Mutating a minibinder against a DUF3299 domain-containing protein

The target is a DUF3299 domain-containing protein from a Betaproteobacteria bacterium.

Target sequence: MRRGLLALSLLPTAIALLKSPSALSQSQSKVRDLSWDDLIPADWKPEKLLEGMNFALLQDGDPRANEAMAKLRELWDKAPAVNSLHGQHIRLPGFVAPLERSAKGISEFLLVPYFGACIHSPPPPANQIVHVISTEPISEKTAQAAVWVSGRLDVVRFESALGVSGYRMPQSKVQVYQGKKN

Starting binder: NEEREIFIEELSDGSTGIIEKKDGIYDFYVLQLNGKLVKLNIQLQSDIFSDEEAIRMLKRNVPIILLFQ

Predicted starting complex, target first:
């Protein structure tokens, strides 16, 4: 019974706000610039299926044109992806085909290799279409320009009214394309 | 001073693909076997595509573009 006196020496507590080094945790890993050809498997050779087609005859209302178009559409929509690209952080330049619009702008679109694809001309092969979900909505002005899309690339097949994509870039950053220097 | 490059390519049906590169843009034409010259309804930007990539894109996509155009 009684007494161990704990001499608690009160050290003056200088509360140093230790800033977390989390500001130093951002990955400086190099973003890989891809071309549209990098998205095509080396062993995918659809031109073999095009051999023997006479393109002029197919335009003359020949009933075989309908069969050829259905075959080509199936081939294009089933175009294989490069599986080894899955999960890589990349940057890809292209054009916007909007899937949805809101008062804030466009947050979901297809990225395509040329202007007007999926809008004014038929969809390219599925391995030449990227389904993009951007972190920030883009304006209509930006959607009418070429853009860089940066982020993680996933191998994911997605069917939409505008076309079939073989890739997805979720949570992507979008910038207007001003040349390879930006 | 006008700078223009022309590329001539044989297409898979033996027709002739013509690529005009001017002012940072690729334009595409097909001289069909019946002698008809058709302009394809696409353009590429030469900042984004190399000459080789533009040639491959032409050869890959001609049938779909022609059939829907």
């Amino acid at each position: 019974m009684r007494r161990g006196l704990l001499a608690l020496s009160l050290l003056p507590t200088a509360i140093a706000l230790l800033k977390s080094p989390s500001a130093l945790s951002q990955s400086q890993s190099k973003v890989r610039d891809l071309s549209w050809d990098d998205l095509i498997p080396a062993d995918w050779k659809p031109e073999k299926l095009l051999e023997g087609m006479n393109f002029a005859l197919l335009q003359d209302g020949d009933p075989r044109a309908n069969e050829a178009m259905a075959k080509l559409r199936e081939l294009w929509d089933k175009a294989p992806a490069v599986n080894s690209l899955h999960g890589q952080h990349i940057r890809l330049p292209g054009f916007v085909a909007p899937l949805e619009r809101s008062a804030k702008g466009i947050s979901e679109f297809l990225l395509v290799p040329y202007f007007g694809a999926c809008i004014h001309s038929p969809p390219p092969p599925a391995n030449q279409i990227v389904h993009v979900i951007s972190t920030e909505p883009i304006s209509e002005k930006t959607a009418q320009a070429a853009v860089w899309v940066s982020g993680r690339l996933d191998v994911v097949r997605f069917e939409s009214a505008l076309g079939v994509s073989g890739y997805r870039m979720p949570q992507s950053k979008v910038q207007v394309y001003q040349g390879k220097k930006n | 001073n006008e700078e223009r490059e022309i590329f001539i390519e044989e297409l898979s049906d033996g027709s002739t693909g013509i690529i005009e590169k001017k002012d940072g843009i690729y334009d595409f034409y097909v001289l069909q076997l019946n002698g008809k010259l058709v302009k394809l309804n696409i353009q590429l930007q030469s900042d984004i595509f190399s000459d080789e990539e533009a040639i491959r894109m032409l050869k890959r996509n001609v049938p779909i573009i022609l059939l829907f155009q």

Every structure and change in binding we discuss is computed, not measured.

1. We begin with Q45R, P63A and F68M. The binder's loop residue Gln45 rests on target Phe95, while in its helix, Pro63 meets target Leu50 and Phe55, and Phe68 meets target Met69 and Pro122. This variant is predicted to bind more strongly than the starting design and becomes our reference. Ala63 and Met68 keep those partners, Arg45 only grazes the target, and binder Arg60 gains target Pro46. Removing a proline may steady the helix, though we cannot divide the credit.

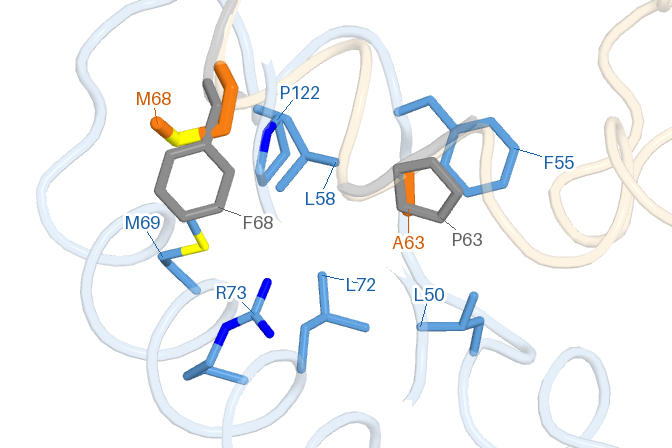
P63A and F68M near target Leu50, Phe55, Met69 and Pro122, with old side chains gray, new ones orange and target residues blue. These views use one predicted model apiece and draw its polar contacts as dashes; some don't hold up in repeat predictions, and the text doesn't count them.

2. Next come K22L, A63L and L67A. Binder Lys22 has no lasting contact, Ala63 touches target Leu50 and Phe55, and Leu67 touches target Leu58 and Met69. Predicted binding drops, so the reference stays. Leu63 picks up target Leu58 as Ala67 gives it up, and binder Met57 loses target Pro113. These shifts do not single out a cause.

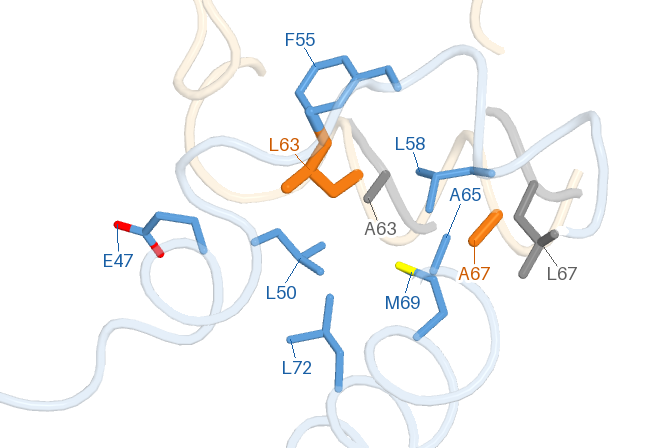
A63L and L67A beside target Leu50, Phe55, Leu58 and Met69.

3. Now take L44A, L66V and L67K. These binder leucines lie against target Tyr114, Phe55 and Gln59, and Leu58 and Met69, respectively. Against the reference, the prediction is far worse, with no reliable placement of the binder. Trimming two leucines and putting a charge beside nonpolar residues could each be costly.

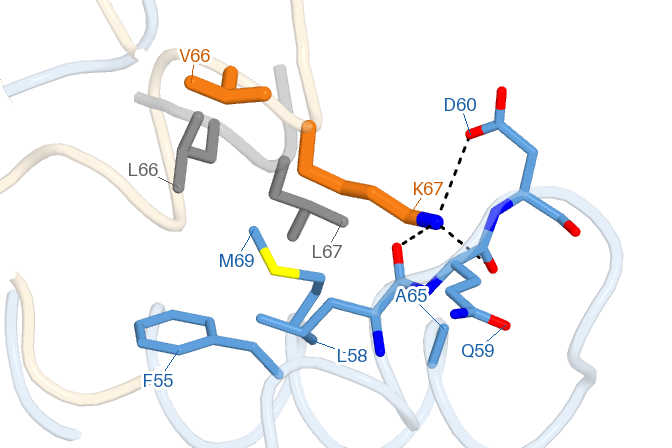
L67K and L66V near target Phe55, Leu58, Gln59 and Met69.

4. Here we have E2D, L33K and R45Q. Binder Glu2 and Leu33 make no persistent contact, and Arg45 brushes target Phe95, Ala146 and Tyr177. This variant is a much weaker predicted binder than the reference. Gln45 settles back onto target Phe95 and the other two remain out of contact, so the interface leaves the loss unexplained.

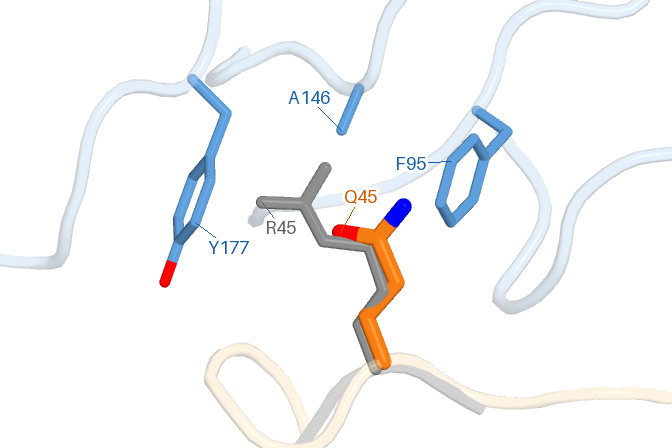
R45Q beside target Phe95, Ala146 and Tyr177.

5. Consider D47A and L66A. Binder Asp47 has a backbone hydrogen bond with target Tyr177, and Leu66 leans on target Phe55 and Gln59. Computed binding falls steeply, and the binder's position becomes uncertain. Alanine can still make backbone bonds, so perhaps the aspartate shapes the loop, or the leucine's bulk is missed.

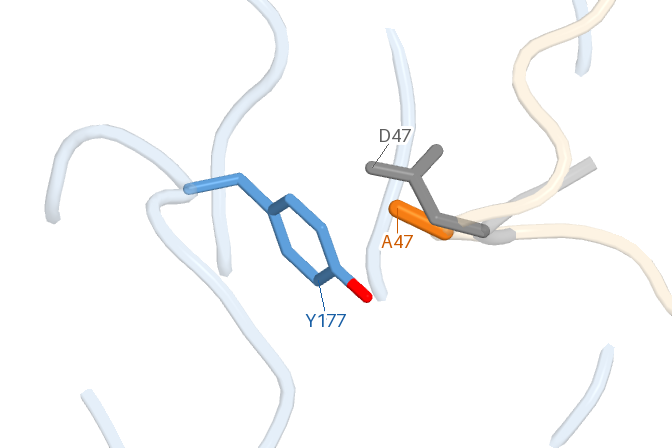
D47A next to target Tyr177.

6. We turn to R60E, A63E and L66V. Binder Arg60 forms a salt bridge with target Asp37 and touches Ile40 and Pro46; Ala63 and Leu66 both meet target Phe55. The prediction is far below the reference and gives no dependable complex. Glu60 would likely repel target Asp37, and Glu63 would bring charge into a hydrophobic patch.

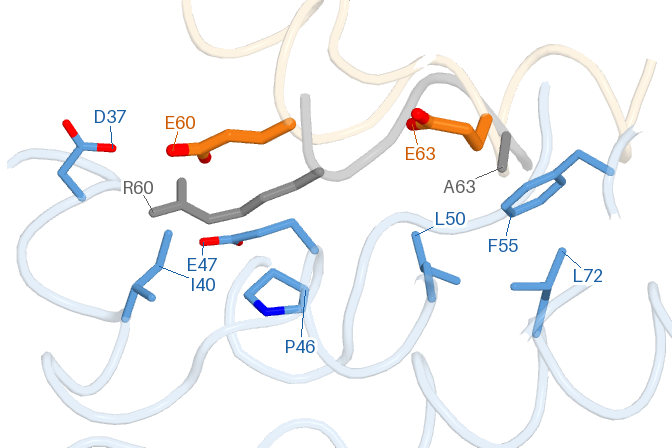
R60E and A63E among target Asp37, Ile40, Pro46, Leu50 and Phe55.

7. This variant carries R45A, D47E and M68F. Binder Arg45 skims target Phe95, Asp47 bonds through the backbone to target Tyr177, and Met68 contacts target Met69 and Pro122. It is predicted to bind far more weakly. Glu47 touches target Tyr177 and Gly179 but loses the hydrogen bond, Ala45 hardly reaches Phe95, and Phe68 keeps only Pro122. Binder Ile48, Glu53 and Arg60 also shed contacts, suggesting a displaced loop that disturbs its neighbors.

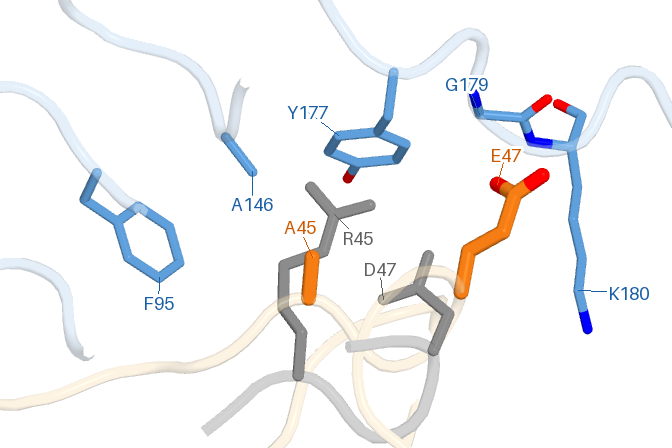
D47E and R45A near target Phe95, Tyr177 and Gly179.

8. Now for F49Y, M57R and N61L. Binder Phe49 sits against target Trp36 and Pro113, Met57 against target Pro113 and Tyr114, and Asn61 just reaches target Trp76 and Pro125. Modelled binding drops sharply, leaving no trustworthy arrangement. A hydroxyl at 49 and a charge at 57 may both be hard to bury among these rings.

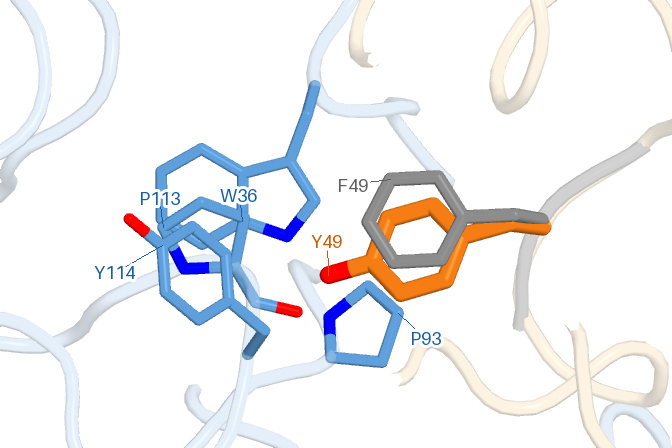
F49Y, laid onto the earlier design's pose, with target Trp36, Pro93, Pro113 and Tyr114.

9. Next are K59E, R60Q and V62I. Binder Lys59 grazes target Glu47, Arg60 pairs with target Asp37, and Val62 touches target Phe55. Compared with the reference, the prediction is much worse, and the binding mode is unresolved. Losing two positive charges opposite acidic residues is a plausible reason.

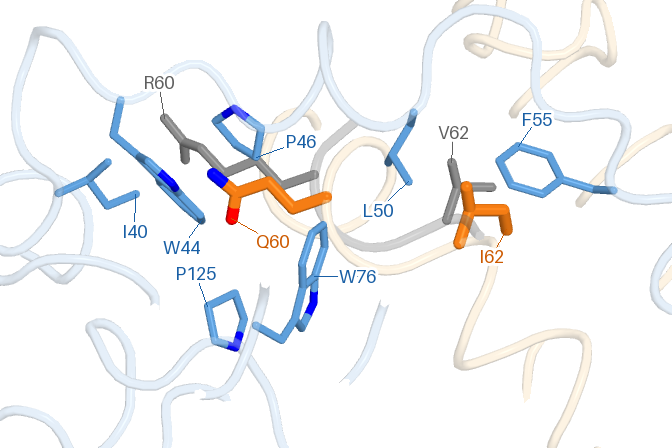
R60Q and V62I near target Ile40, Pro46, Leu50 and Phe55.

10. Take M57F and L67A. Binder Met57 contacts target Pro113 and Tyr114, and Leu67 contacts target Leu58 and Met69. This variant is a stronger predicted binder and becomes the reference, carrying both mutations forward. Phe57 keeps only target Tyr114, and Ala67 only Met69. An aromatic ring may fit that tyrosine better, although neither mutation is tested alone. Evidently L67A, also in variant 2, can be accommodated.

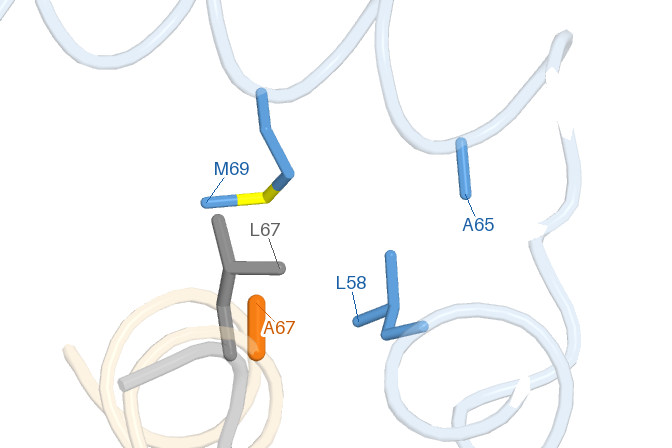
L67A beside target Leu58, Ala65 and Met69.

11. We move to E53R, R60K and L66I. Binder Glu53 hydrogen-bonds to target Ser35 but lies near the like charge of target Asp37, Arg60's partner; Leu66 earlier lay on target Phe55. Predicted binding falls heavily, with no credible docked structure. Arg53 should complement target Asp37 and Lys60 stays positive, so charge alone seems insufficient. Side-chain shape may matter too.

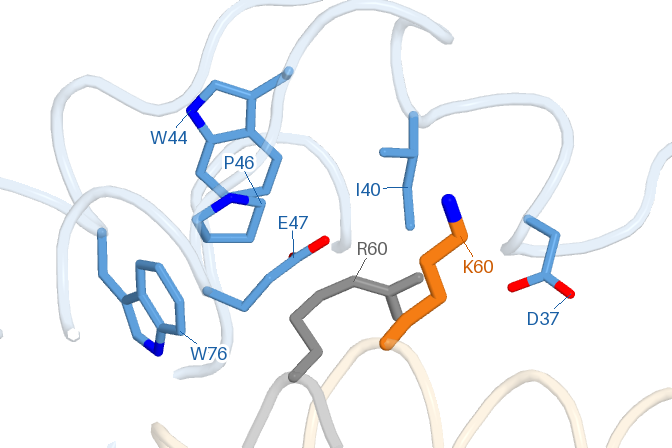
R60K near target Asp37, Ile40 and Pro46.

12. Here the mutations are Q32N, V38I and M68F. Binder Gln32 touches target Ala56 and hydrogen-bonds to target Gln59, which Val38 just reaches; Met68 rests on target Pro122. The prediction is about level with the reference, which we keep. Asn32 loses the hydrogen bond, Ile38 sits more firmly on Gln59, Phe68 retains Pro122, and binder Ile64 loses target Met69. Gains and losses may cancel.

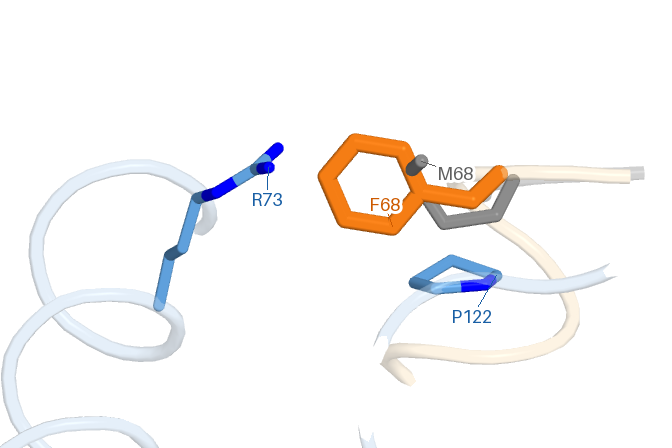
M68F beside target Arg73 and Pro122.

13. Now we try F57L and M68I. Binder Phe57 lies on target Tyr114, and Met68 on target Pro122. This variant is predicted to be a far weaker binder. Ile68 still meets Pro122, but Leu57 has no lasting partner. That points toward the lost contact with Tyr114, though isoleucine's branched shape could also suit the helix poorly.

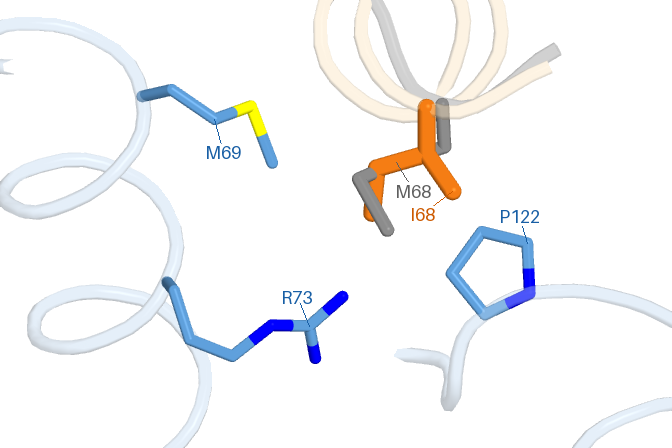
M68I near target Met69, Arg73 and Pro122.

14. Consider N34F, E53D and R56A. Binder Asn34 brushes target Ala56, Glu53 bonds to target Ser35, and Arg56 makes a salt bridge with target Asp37. Computed binding drops a long way, and the binder cannot be placed with confidence. Removing Arg56 while keeping an acid at 53 probably leaves repulsion from Asp37 less well offset.

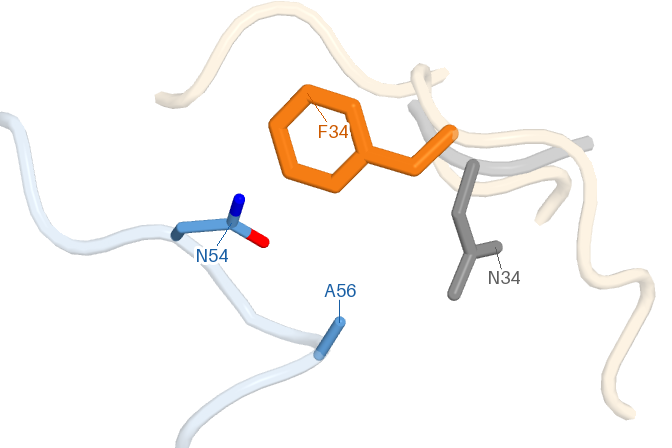
N34F, laid onto the earlier design's pose, with target Asn54 and Ala56.

15. Next we have F49K, V62W and M68Y. Binder Phe49 contacts target Trp36 and Pro113, Val62 target Phe55, and Met68 target Pro122. Against the reference, the prediction is far worse. Lys49 only skims its partners, while Trp62 keeps Phe55 and Tyr68 adds target Met69. Binder Leu11, Asp13 and Gln32 lose contacts around target Phe55. Lysine probably replaces the ring poorly, and tryptophan may push the sheet away.

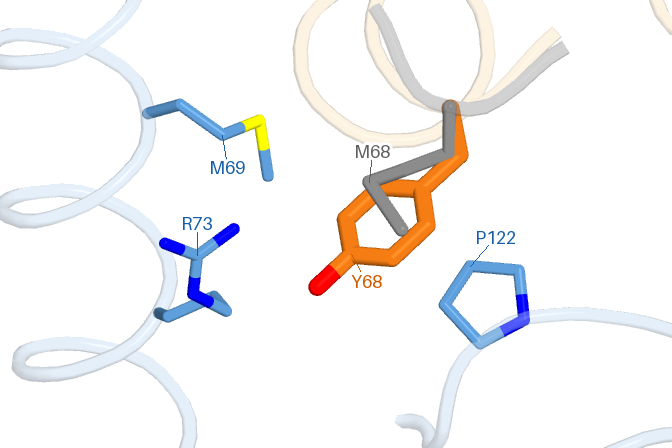
M68Y beside target Met69, Arg73 and Pro122.

16. This variant combines N34D, V62G and A63L. Binder Asn34 grazes target Ala56, Val62 touches target Phe55, and Ala63 touches target Leu50 and Phe55. It is predicted to bind more strongly and becomes the reference. Asp34 and Gly62 lose contact, while Leu63 keeps both partners. Binder Leu11 and Asp13 release target Phe55, but Ser12 hydrogen-bonds to the backbone of target Glu47, and binder Asn61 settles against target Trp76. Glycine may make room for this adjustment, which could explain why A63L fares differently here than in variant 2.

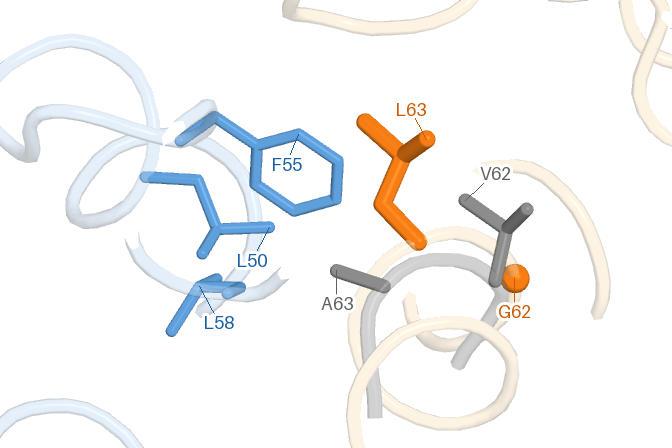
A63L and V62G beside target Leu50, Phe55 and Leu58.

17. We come to R45K, D47Y and E53I. Binder Arg45 rests on target Phe95, Asp47 bonds through the backbone to target Tyr177, and Glu53 lies near target Asp37. Predicted binding drops steeply, with no reliable pose. Any relief from removing the acid at 53 seems outweighed, perhaps by disturbance of the loop.

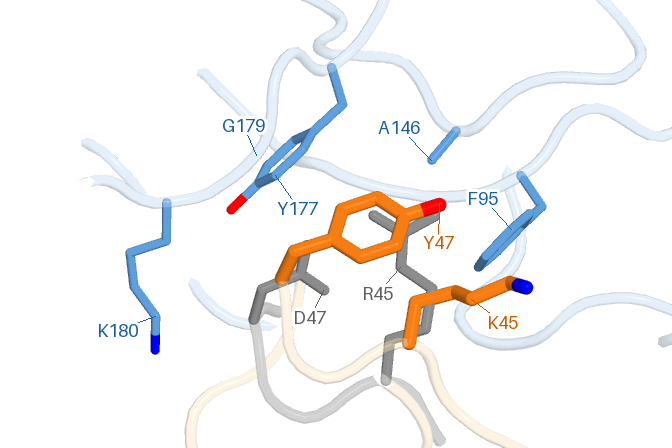
D47Y and R45K near target Phe95, Ala146 and Tyr177.

The best design is variant 16, predicted to bind far better than the start, with a confidently modelled interface. It carries N34D, Q45R, M57F, V62G, P63L, L67A and F68M.

Final binder: NEEREIFIEELSDGSTGIIEKKDGIYDFYVLQLDGKLVKLNIQLRSDIFSDEEAIRFLKRNGLIILAMQ

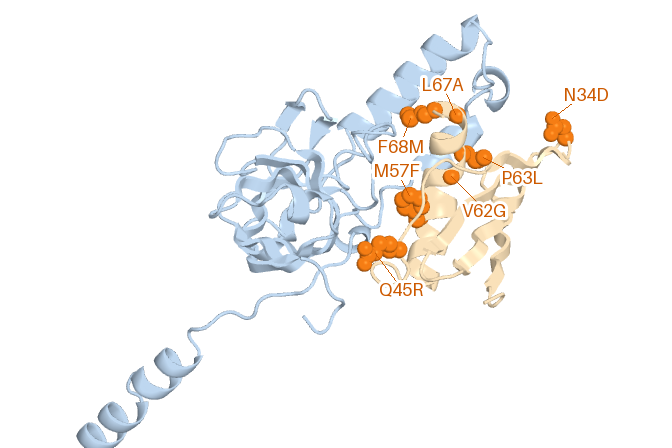
The final complex, with the target pale blue, the binder pale orange and side chains that differ from the start as orange spheres.

So what does this target want? The predictions favor a largely nonpolar helix face: binder Leu63, Ile64, a small Ala67 and Met68 cover target Leu50, Phe55, Met69, Leu72, Trp76 and Pro122. They favor aromatic rings at binder positions 49 and 57, with Phe49 on target Trp36 and Pro113, and Phe57 joining Ile42 and Leu44 on target Tyr114. Binder Arg56 and Arg60 supply positive charge for target Asp37, while the loop holding Arg45, Asp47 and Ile48 meets target Phe95 and Tyr177.

The predictions argue against charges at binder positions 49, 57, 63 and 67, extra bulk at 62, and replacing Arg45, Asp47, Arg56 or Arg60. Changes to binder Glu53 and Leu66 also appear only in much poorer variants, although Glu53 sits near a like charge and Leu66 ends without a steady target contact. Because mutations always come in groups, each of these preferences remains an inference.